Nanobody substitutions against a SiaC family regulatory phosphoprotein

The site on this SiaC family regulatory phosphoprotein domain-containing protein, from an unclassified Sulfurovum, is built mostly of β-strands, with greasy side chains lying among amides and charges. A nanobody has to cover the greasy ones while giving hydrogen-bond partners to the polar groups it buries. All structures and binding effects here come from computation, not measurement.

Target: MTKLHIKATKSSPEILLDPTTHQHTLKGESYPENSLEFYREFFDWIDAYIDTLEDTQEVIFNIELIYFNSSSSKVLMDLFDIFDDACEEGKSIAVNWIYNEDNDAILEYGEEFAEDYENLKFNFVVI

Starting nanobody: DVQLQASGGGSVQAGGSLRLSCVASQNISSFIGMGWYRQVPGSQRERVALILSGSTWYAGSVEGRFTISRDNAKNSIYLQMNNLKPEDSAVYYCRASDETGYWGQGTQVTVSS

Co-folded model of the target and the binder:
């Protein structure tokens, strides 16, 4: 597999997926006009990546979003469902939910996500 | 609990270099975020450099001139500051982050023209 790097725009985040370091990033703002279209390549990559992933390989997914709309919230739920299912099957995936100290709303969203998933570990990181 | 001791500040002429160090009282490998911030009197503290899990971030004003690094064996993080400008004069603070953000004591950097 090769890296996937999608550059940020005003309405869509930077996506950096690195299959050699196993450290991945979503960073910026997410309110794309068509979230399904924007995230299609991302999910295709994620599905292929999970299929090849060794159980002992530690994976870190860094989420540093300063804003996201309801359709992007659905994207995150779909992503975390995939990760939680993989963790239930023995994969070692953790999410770092990164938030600015001044952004209580982002922290609260992360806490709400974390309550929904038994197997996926969330780490909250204040910056 | 967690104590961070920053050092390496001082006075230097423009174009010079300084290296800041920050030593933690406990194992820094447990922190997900490590960073350097700076503050000029009367202004808010600004983020200068951040290291998160395998990524680094730099403020636009220092990119290409400053490099953040960490050494888990020495419980330390560093900020290498090259090509210093008078605008870089500030008190520099290190920070270690997980759900709690811990601050170090400041170290003064003064760059004269």
């Amino acid at each position: 597999m090769t890296k996937l790097h999608i550059k940020a725009t005003k309405s869509s985040p930077e996506i950096l997926l690195d299959p050699t370091t196993h450290q991945h990033t979503l960073k910026g703002e997410s309110y794309p006009e068509n979230s399904l279209e924007f995230y299609r390549e991302f999910f295709d990559w994620i599905d292929a990546y999970i299929d090849t992933l060794e159980d002992t390989q530690e994976v870190i997914f860094n989420i540093e979003l300063i804003y996201f709309n309801s359709s992007s919230s659905k994207v995150l739920m779909d992503l975390f469902d995939i990760f939680d299912d993989a963790c239930e099957e023995g994969k070692s995936i953790a999410v770092n939910w990164i938030y600015n100290e001044d952004n209580d709303a982002i922290l609260e969203y992360g806490e709400e996500f974390a309550e929904d998933y038994e197997n996926l570990k969330f780490n909250f990181v204040v910056i | 609990d967690v104590q961070l001791q920053a050092s390496g500040g001082g006075s230097v002429q423009a174009g010079g270099s300084l290296r800041l160090s920050c030593v933690a009282s406990q194992n820094i490998s447990s922190f997900i975020g490590m960073g350097w911030y700076r503050q000029v009197p009367g202004s808010q503290r600004e983020r200068v450099a951040l290291i998160l899990s395998g990524s680094t971030w730099y403020a636009g004003s220092v990119e290409g001139r400053f490099t953040i690094s960490r050494d888990n064996a020495k419980n330390s993080i560093y900020l290498q500051m090259n090509n210093l400008k008078p605008e870089d004069s500030a008190v520099y603070y290190c920070r270690a982050s997980d759900e709690t953000g811990y601050w170090g004591q400041g170290t003064q950097v003064t760059v004269s023209s």

Numbering is sequential along each chain, not by an antibody scheme. Each variant is compared with the parent sequence, the best design up to that point.

1. Variant L52W+D98V, scored against the target: a large predicted loss in affinity. In the parent, CDR2 residue L52 rests on target I98, and CDR3 residue D98 pairs backbone to backbone with target V126. The variant has no reliable pose, and neither substitution can be singled out.

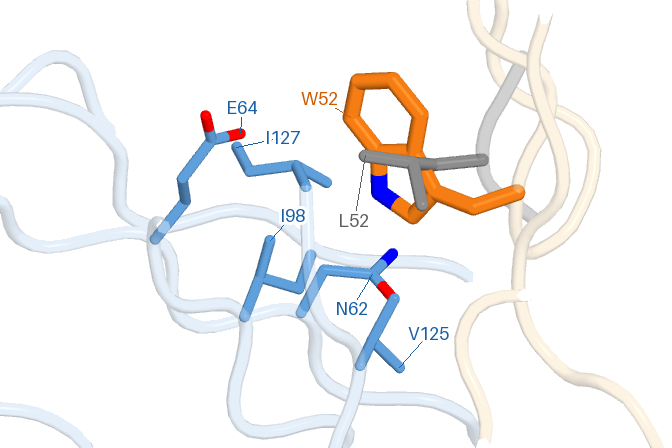
L52W near target N62, E64 and I98, with the old side chain gray, the new one orange and target residues blue. Throughout, dashed lines are the polar contacts of just the one model drawn; only those that persist from model to model count as bonds in the text.

2. Flag on D98G: possible affinity loss, predicted to be large. No dependable pose emerges. Glycine could still make the backbone hydrogen bond to target V126, but its flexibility may loosen the loop that presents it.

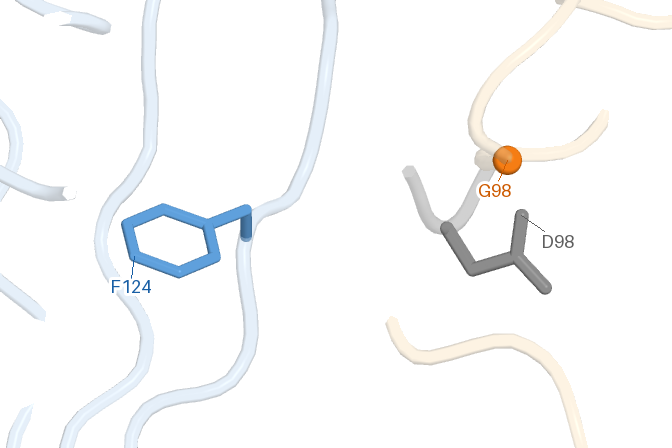
D98G laid onto the parent's pose, near target F124.

3. With S55P in place, the target is predicted to be engaged about as well as by the parent sequence. S55, in CDR2, has no steady contact. Proline grazes target Q23, T25 and N62, and binder S53 gains a backbone hydrogen bond to Q23, without net benefit. Serine stays.

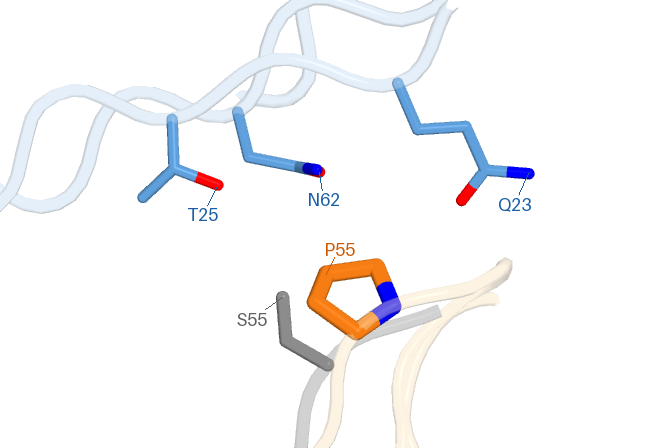
S55P beside target Q23, T25 and N62.

4. Variant W57Q, scored against the target: a predicted gain in affinity. The CDR2 tryptophan only brushes target K27, whereas glutamine hydrogen-bonds to both K27 and E64. An amide can accept from lysine and donate to glutamate, which probably suits this charged pair. W57Q is carried forward.

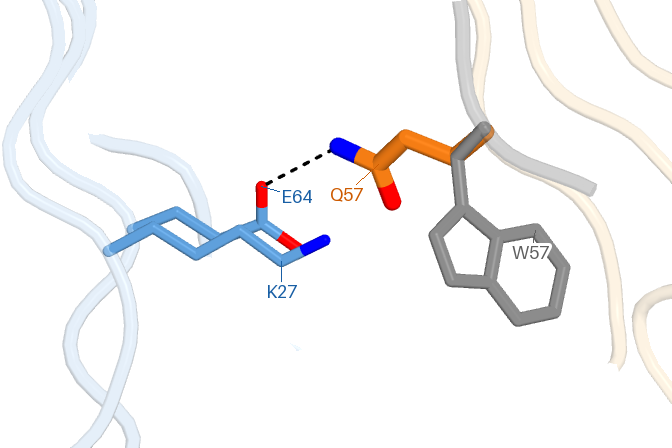
W57Q beside target K27 and E64.

5. Flag on L52Y: possible affinity loss in the prediction. Tyrosine keeps leucine's packing on target I98, adds packing on N62 and hydrogen-bonds to E64. Binder G54 also gains a backbone hydrogen bond to target Q23. These added contacts do not explain the loss, and leucine stays.

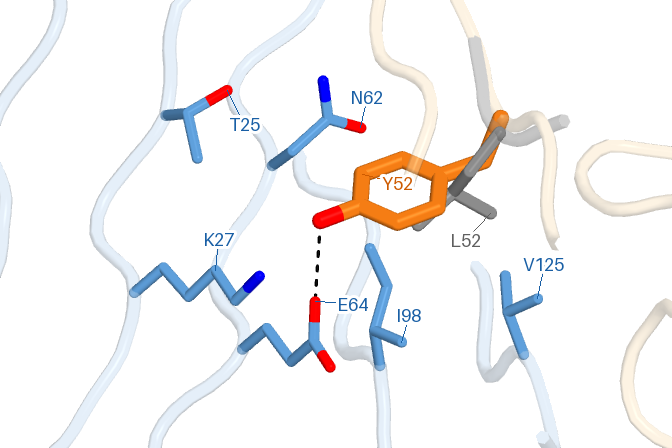
L52Y among target N62, E64 and I98.

6. With L52I+S97Y in place, the target is predicted to be engaged far worse than by the parent sequence. No reliable pose remains. Isoleucine reshapes the side chain facing target I98, while tyrosine replaces a small CDR3 serine that hydrogen-bonds to the backbone of target V126. Either could be responsible.

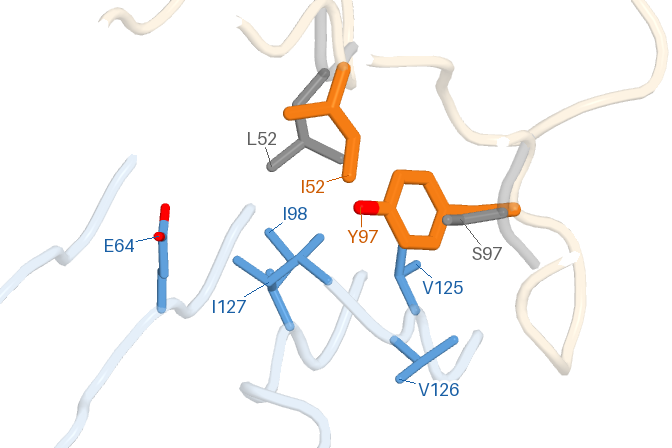
L52I+S97Y laid onto the parent's pose, near target I98, V126 and I127.

7. Variant Q57R+D98F, scored against the target: a large predicted loss in affinity. The complex cannot be placed with confidence. Arginine would bring positive charge toward target K27, where glutamine bonds to K27 and E64, and phenylalanine adds bulk at the backbone pairing with V126. Their effects are not separable.

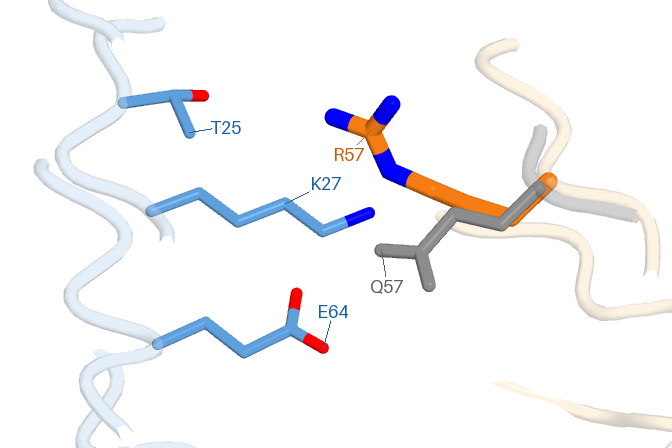
Q57R laid onto the parent's pose, near target T25, K27 and E64.

8. Flag on L52Y+D98N: possible affinity gain in the prediction. Y52 again packs on target N62 and I98 and bonds to E64. Binder G54 bonds to target Q23, and binder Q57 now packs on K27. N98 keeps the backbone pairing with V126. Since L52Y alone scores worse on the same parent, D98N appears to make the difference, perhaps by keeping aspartate's shape while shedding its charge near an acidic target. Both are carried forward.

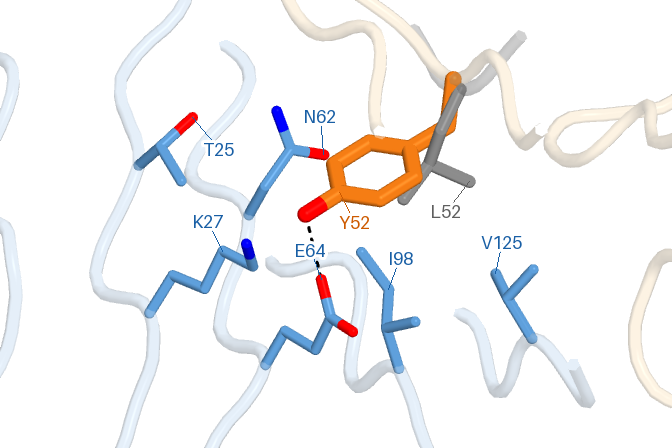
The L52Y substitution of this pair, among target K27, N62, E64 and I98.

9. With I32P+G101D in place, the target is predicted to be engaged far worse than by the parent sequence. I32, in CDR1, packs on target N96, N123 and V125, and CDR3 residue G101 grazes V126. Proline constrains the backbone and aspartate adds charge, but with no trustworthy pose the cause stays open.

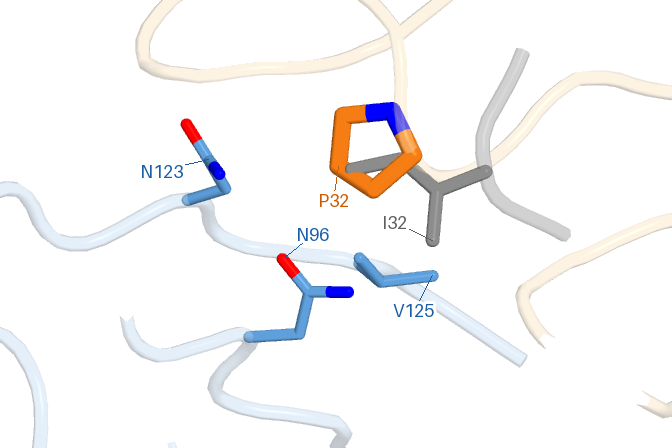
I32P beside target N96, N123 and V125.

10. Variant Y52L+S53L, scored against the target: a large predicted loss in affinity. L52 retains only the packing on target I98. In this parent, CDR2 residue S53 bonds to target N62 through both backbone and side chain, whereas L53 scarcely reaches it. Binder E99 also stops packing on target F124. Both substitutions remove hydrogen bonds, so this variant alone cannot divide the blame.

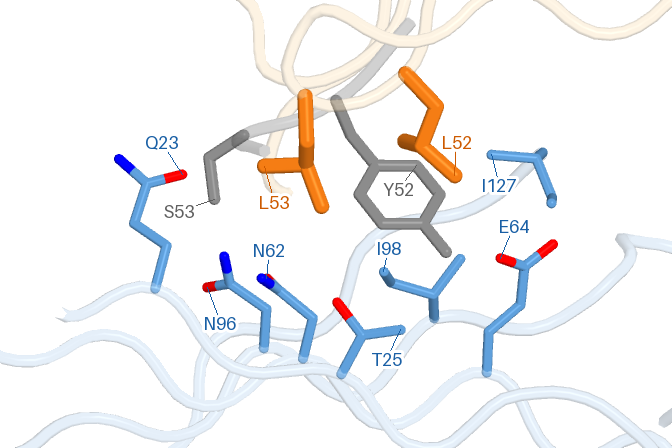
Y52L+S53L near target N62, E64, N96 and I98.

11. Flag on S97M: possible affinity loss, predicted to be large. Serine packs on target V126 and hydrogen-bonds to its backbone, while methionine yields no convincing pose. A small hydroxyl side chain seems to fit against this strand where a long one does not, consistent with variant 6.

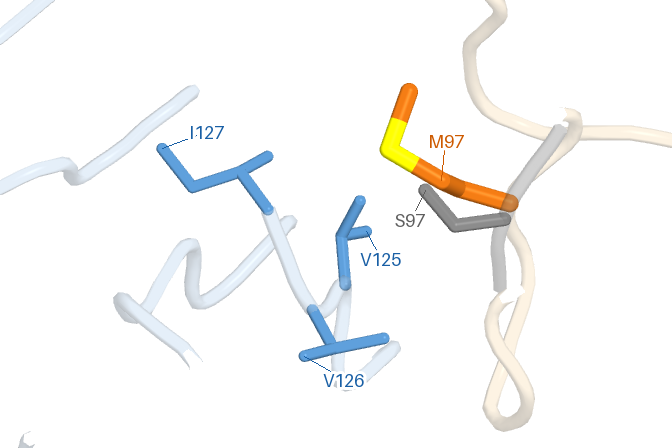
S97M beside target V125, V126 and I127.

12. With G54Y in place, the target is predicted to be engaged worse than by the parent sequence. Tyrosine packs on target Q23 and N62, but glycine's backbone hydrogen bond to Q23 goes, as does the packing of binder E99 on target F124. Glycine may allow a CDR2 conformation that a bulky residue disfavors.

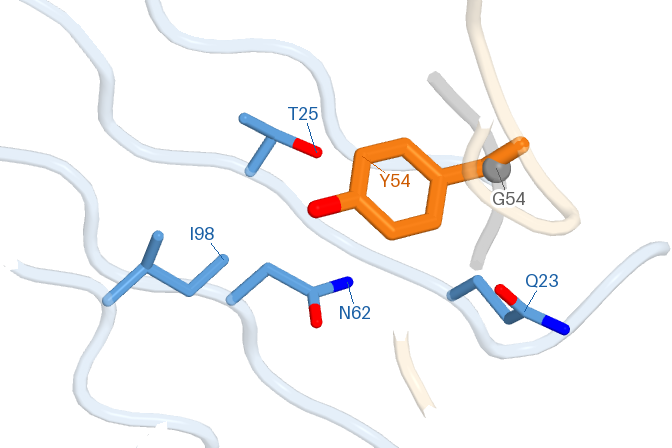
G54Y beside target Q23, T25 and N62.

13. Variant I32L, scored against the target: a large predicted loss in affinity. Leucine still packs on target N123 and V125 but leaves N96. Two other hydrogen bonds disappear, from binder R47 to target N100 and from binder G54 to target Q23. Moving one branch point may shift how the whole nanobody sits.

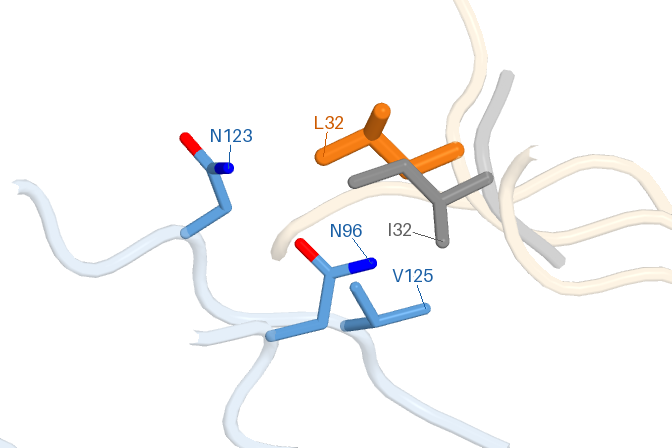
I32L beside target N96, N123 and V125.

14. Flag on S53I+E99H: possible affinity loss, predicted to be large. I53 packs on target Q23 and I60 and keeps the backbone bond to N62, but loses the side-chain bond. In CDR3, H99 preserves glutamate's backbone pairing and packing with target F124. The missing hydroxyl is a plausible cause, though neither substitution is tested alone.

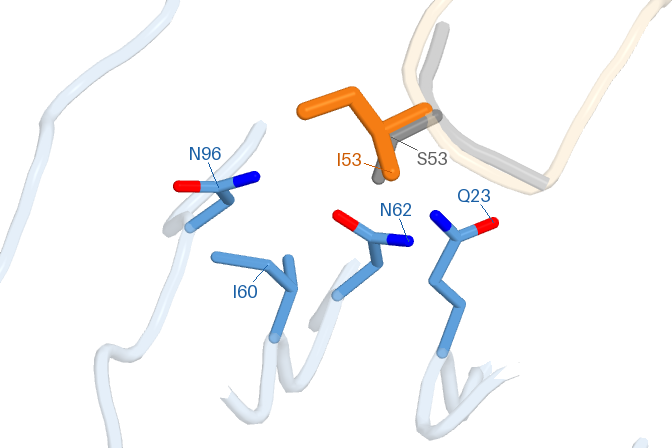
S53I among target Q23, I60, N62 and N96.

15. With Y52L in place, the target is predicted to be engaged about as well as by the parent sequence. Leucine keeps target I98 but gives up N62 and E64, and binder E99 stops packing on target F124. These contacts seem dispensable here, which points to D98N for the gain in variant 8 and S53L for the loss in variant 10. Tyrosine stays.

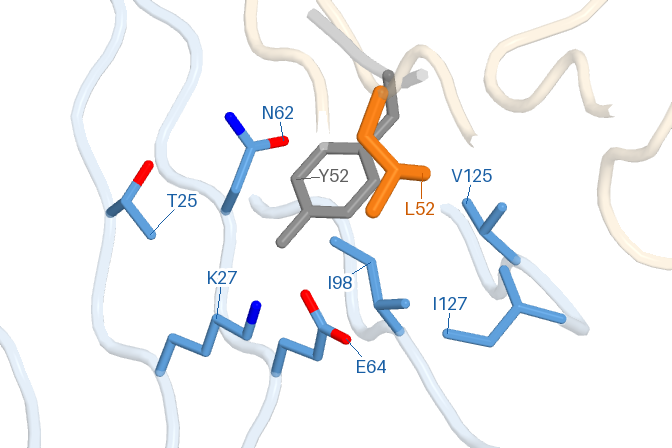
Y52L among target N62, E64 and I98.

16. Variant S55N, scored against the target: a predicted gain in affinity. Serine has no steady contact, and asparagine only skims target T25, too little to explain the gain. An effect on CDR2 conformation is possible. S55N is carried forward.

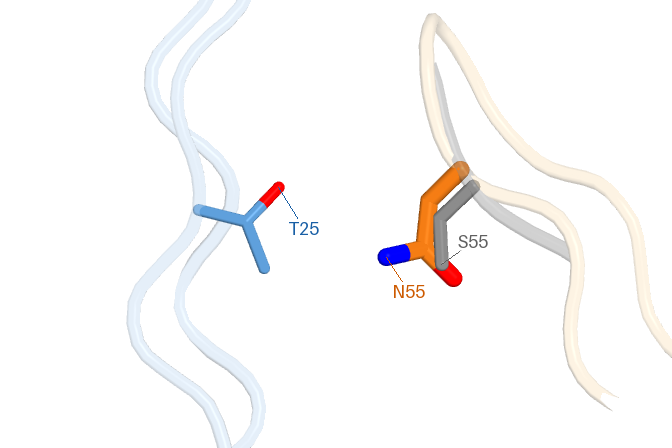
S55N beside target T25.

The best design overall carries L52Y+S55N+W57Q+D98N. It is predicted to bind far better than the starting nanobody, with a confidently modelled interface.

Final nanobody: DVQLQASGGGSVQAGGSLRLSCVASQNISSFIGMGWYRQVPGSQRERVALIYSGNTQYAGSVEGRFTISRDNAKNSIYLQMNNLKPEDSAVYYCRASNETGYWGQGTQVTVSS

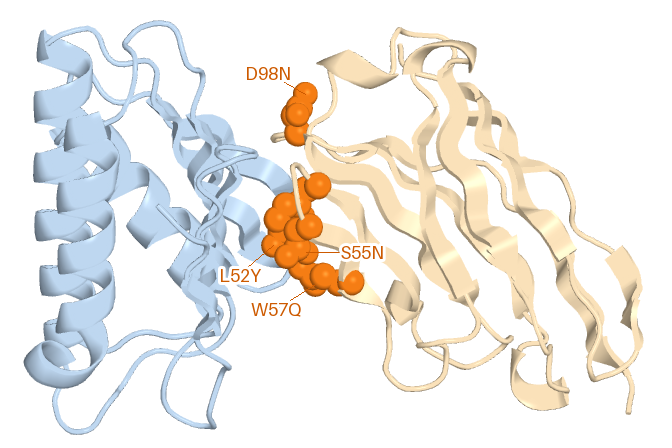
The final complex, with the target pale blue, the binder pale orange and side chains that differ from the start as orange spheres.

Against this target, the predictions favor a CDR3 that pairs its backbone with target F124 and V126, with a small hydroxyl at binder 97 and asparagine at 98. They favor isoleucine at binder 32, over target N96, N123 and V125. In CDR2 they favor serine at 53 for target N62 and N96, glycine at 54 for Q23, asparagine at 55, and glutamine at 57 for K27 and E64. Binder 52 covers target I98, about equally well as leucine or tyrosine once N98 is present.

Other contacts persist without being tested by substitution: binder R47 bonds to target N100, R47 and L50 pack on I127, and R95 forms a salt bridge with E101. Binder E99 remains near the like charge of target E111, and its one replacement comes in a pair that scores far worse.

The predictions disfavor bulky side chains at binder 53, 54 and 97, glycine at 98, and even leucine at 32. Hydrophobic residues at 98 appear only in poorly scoring pairs. Extra contacts alone are no guide to better predicted binding.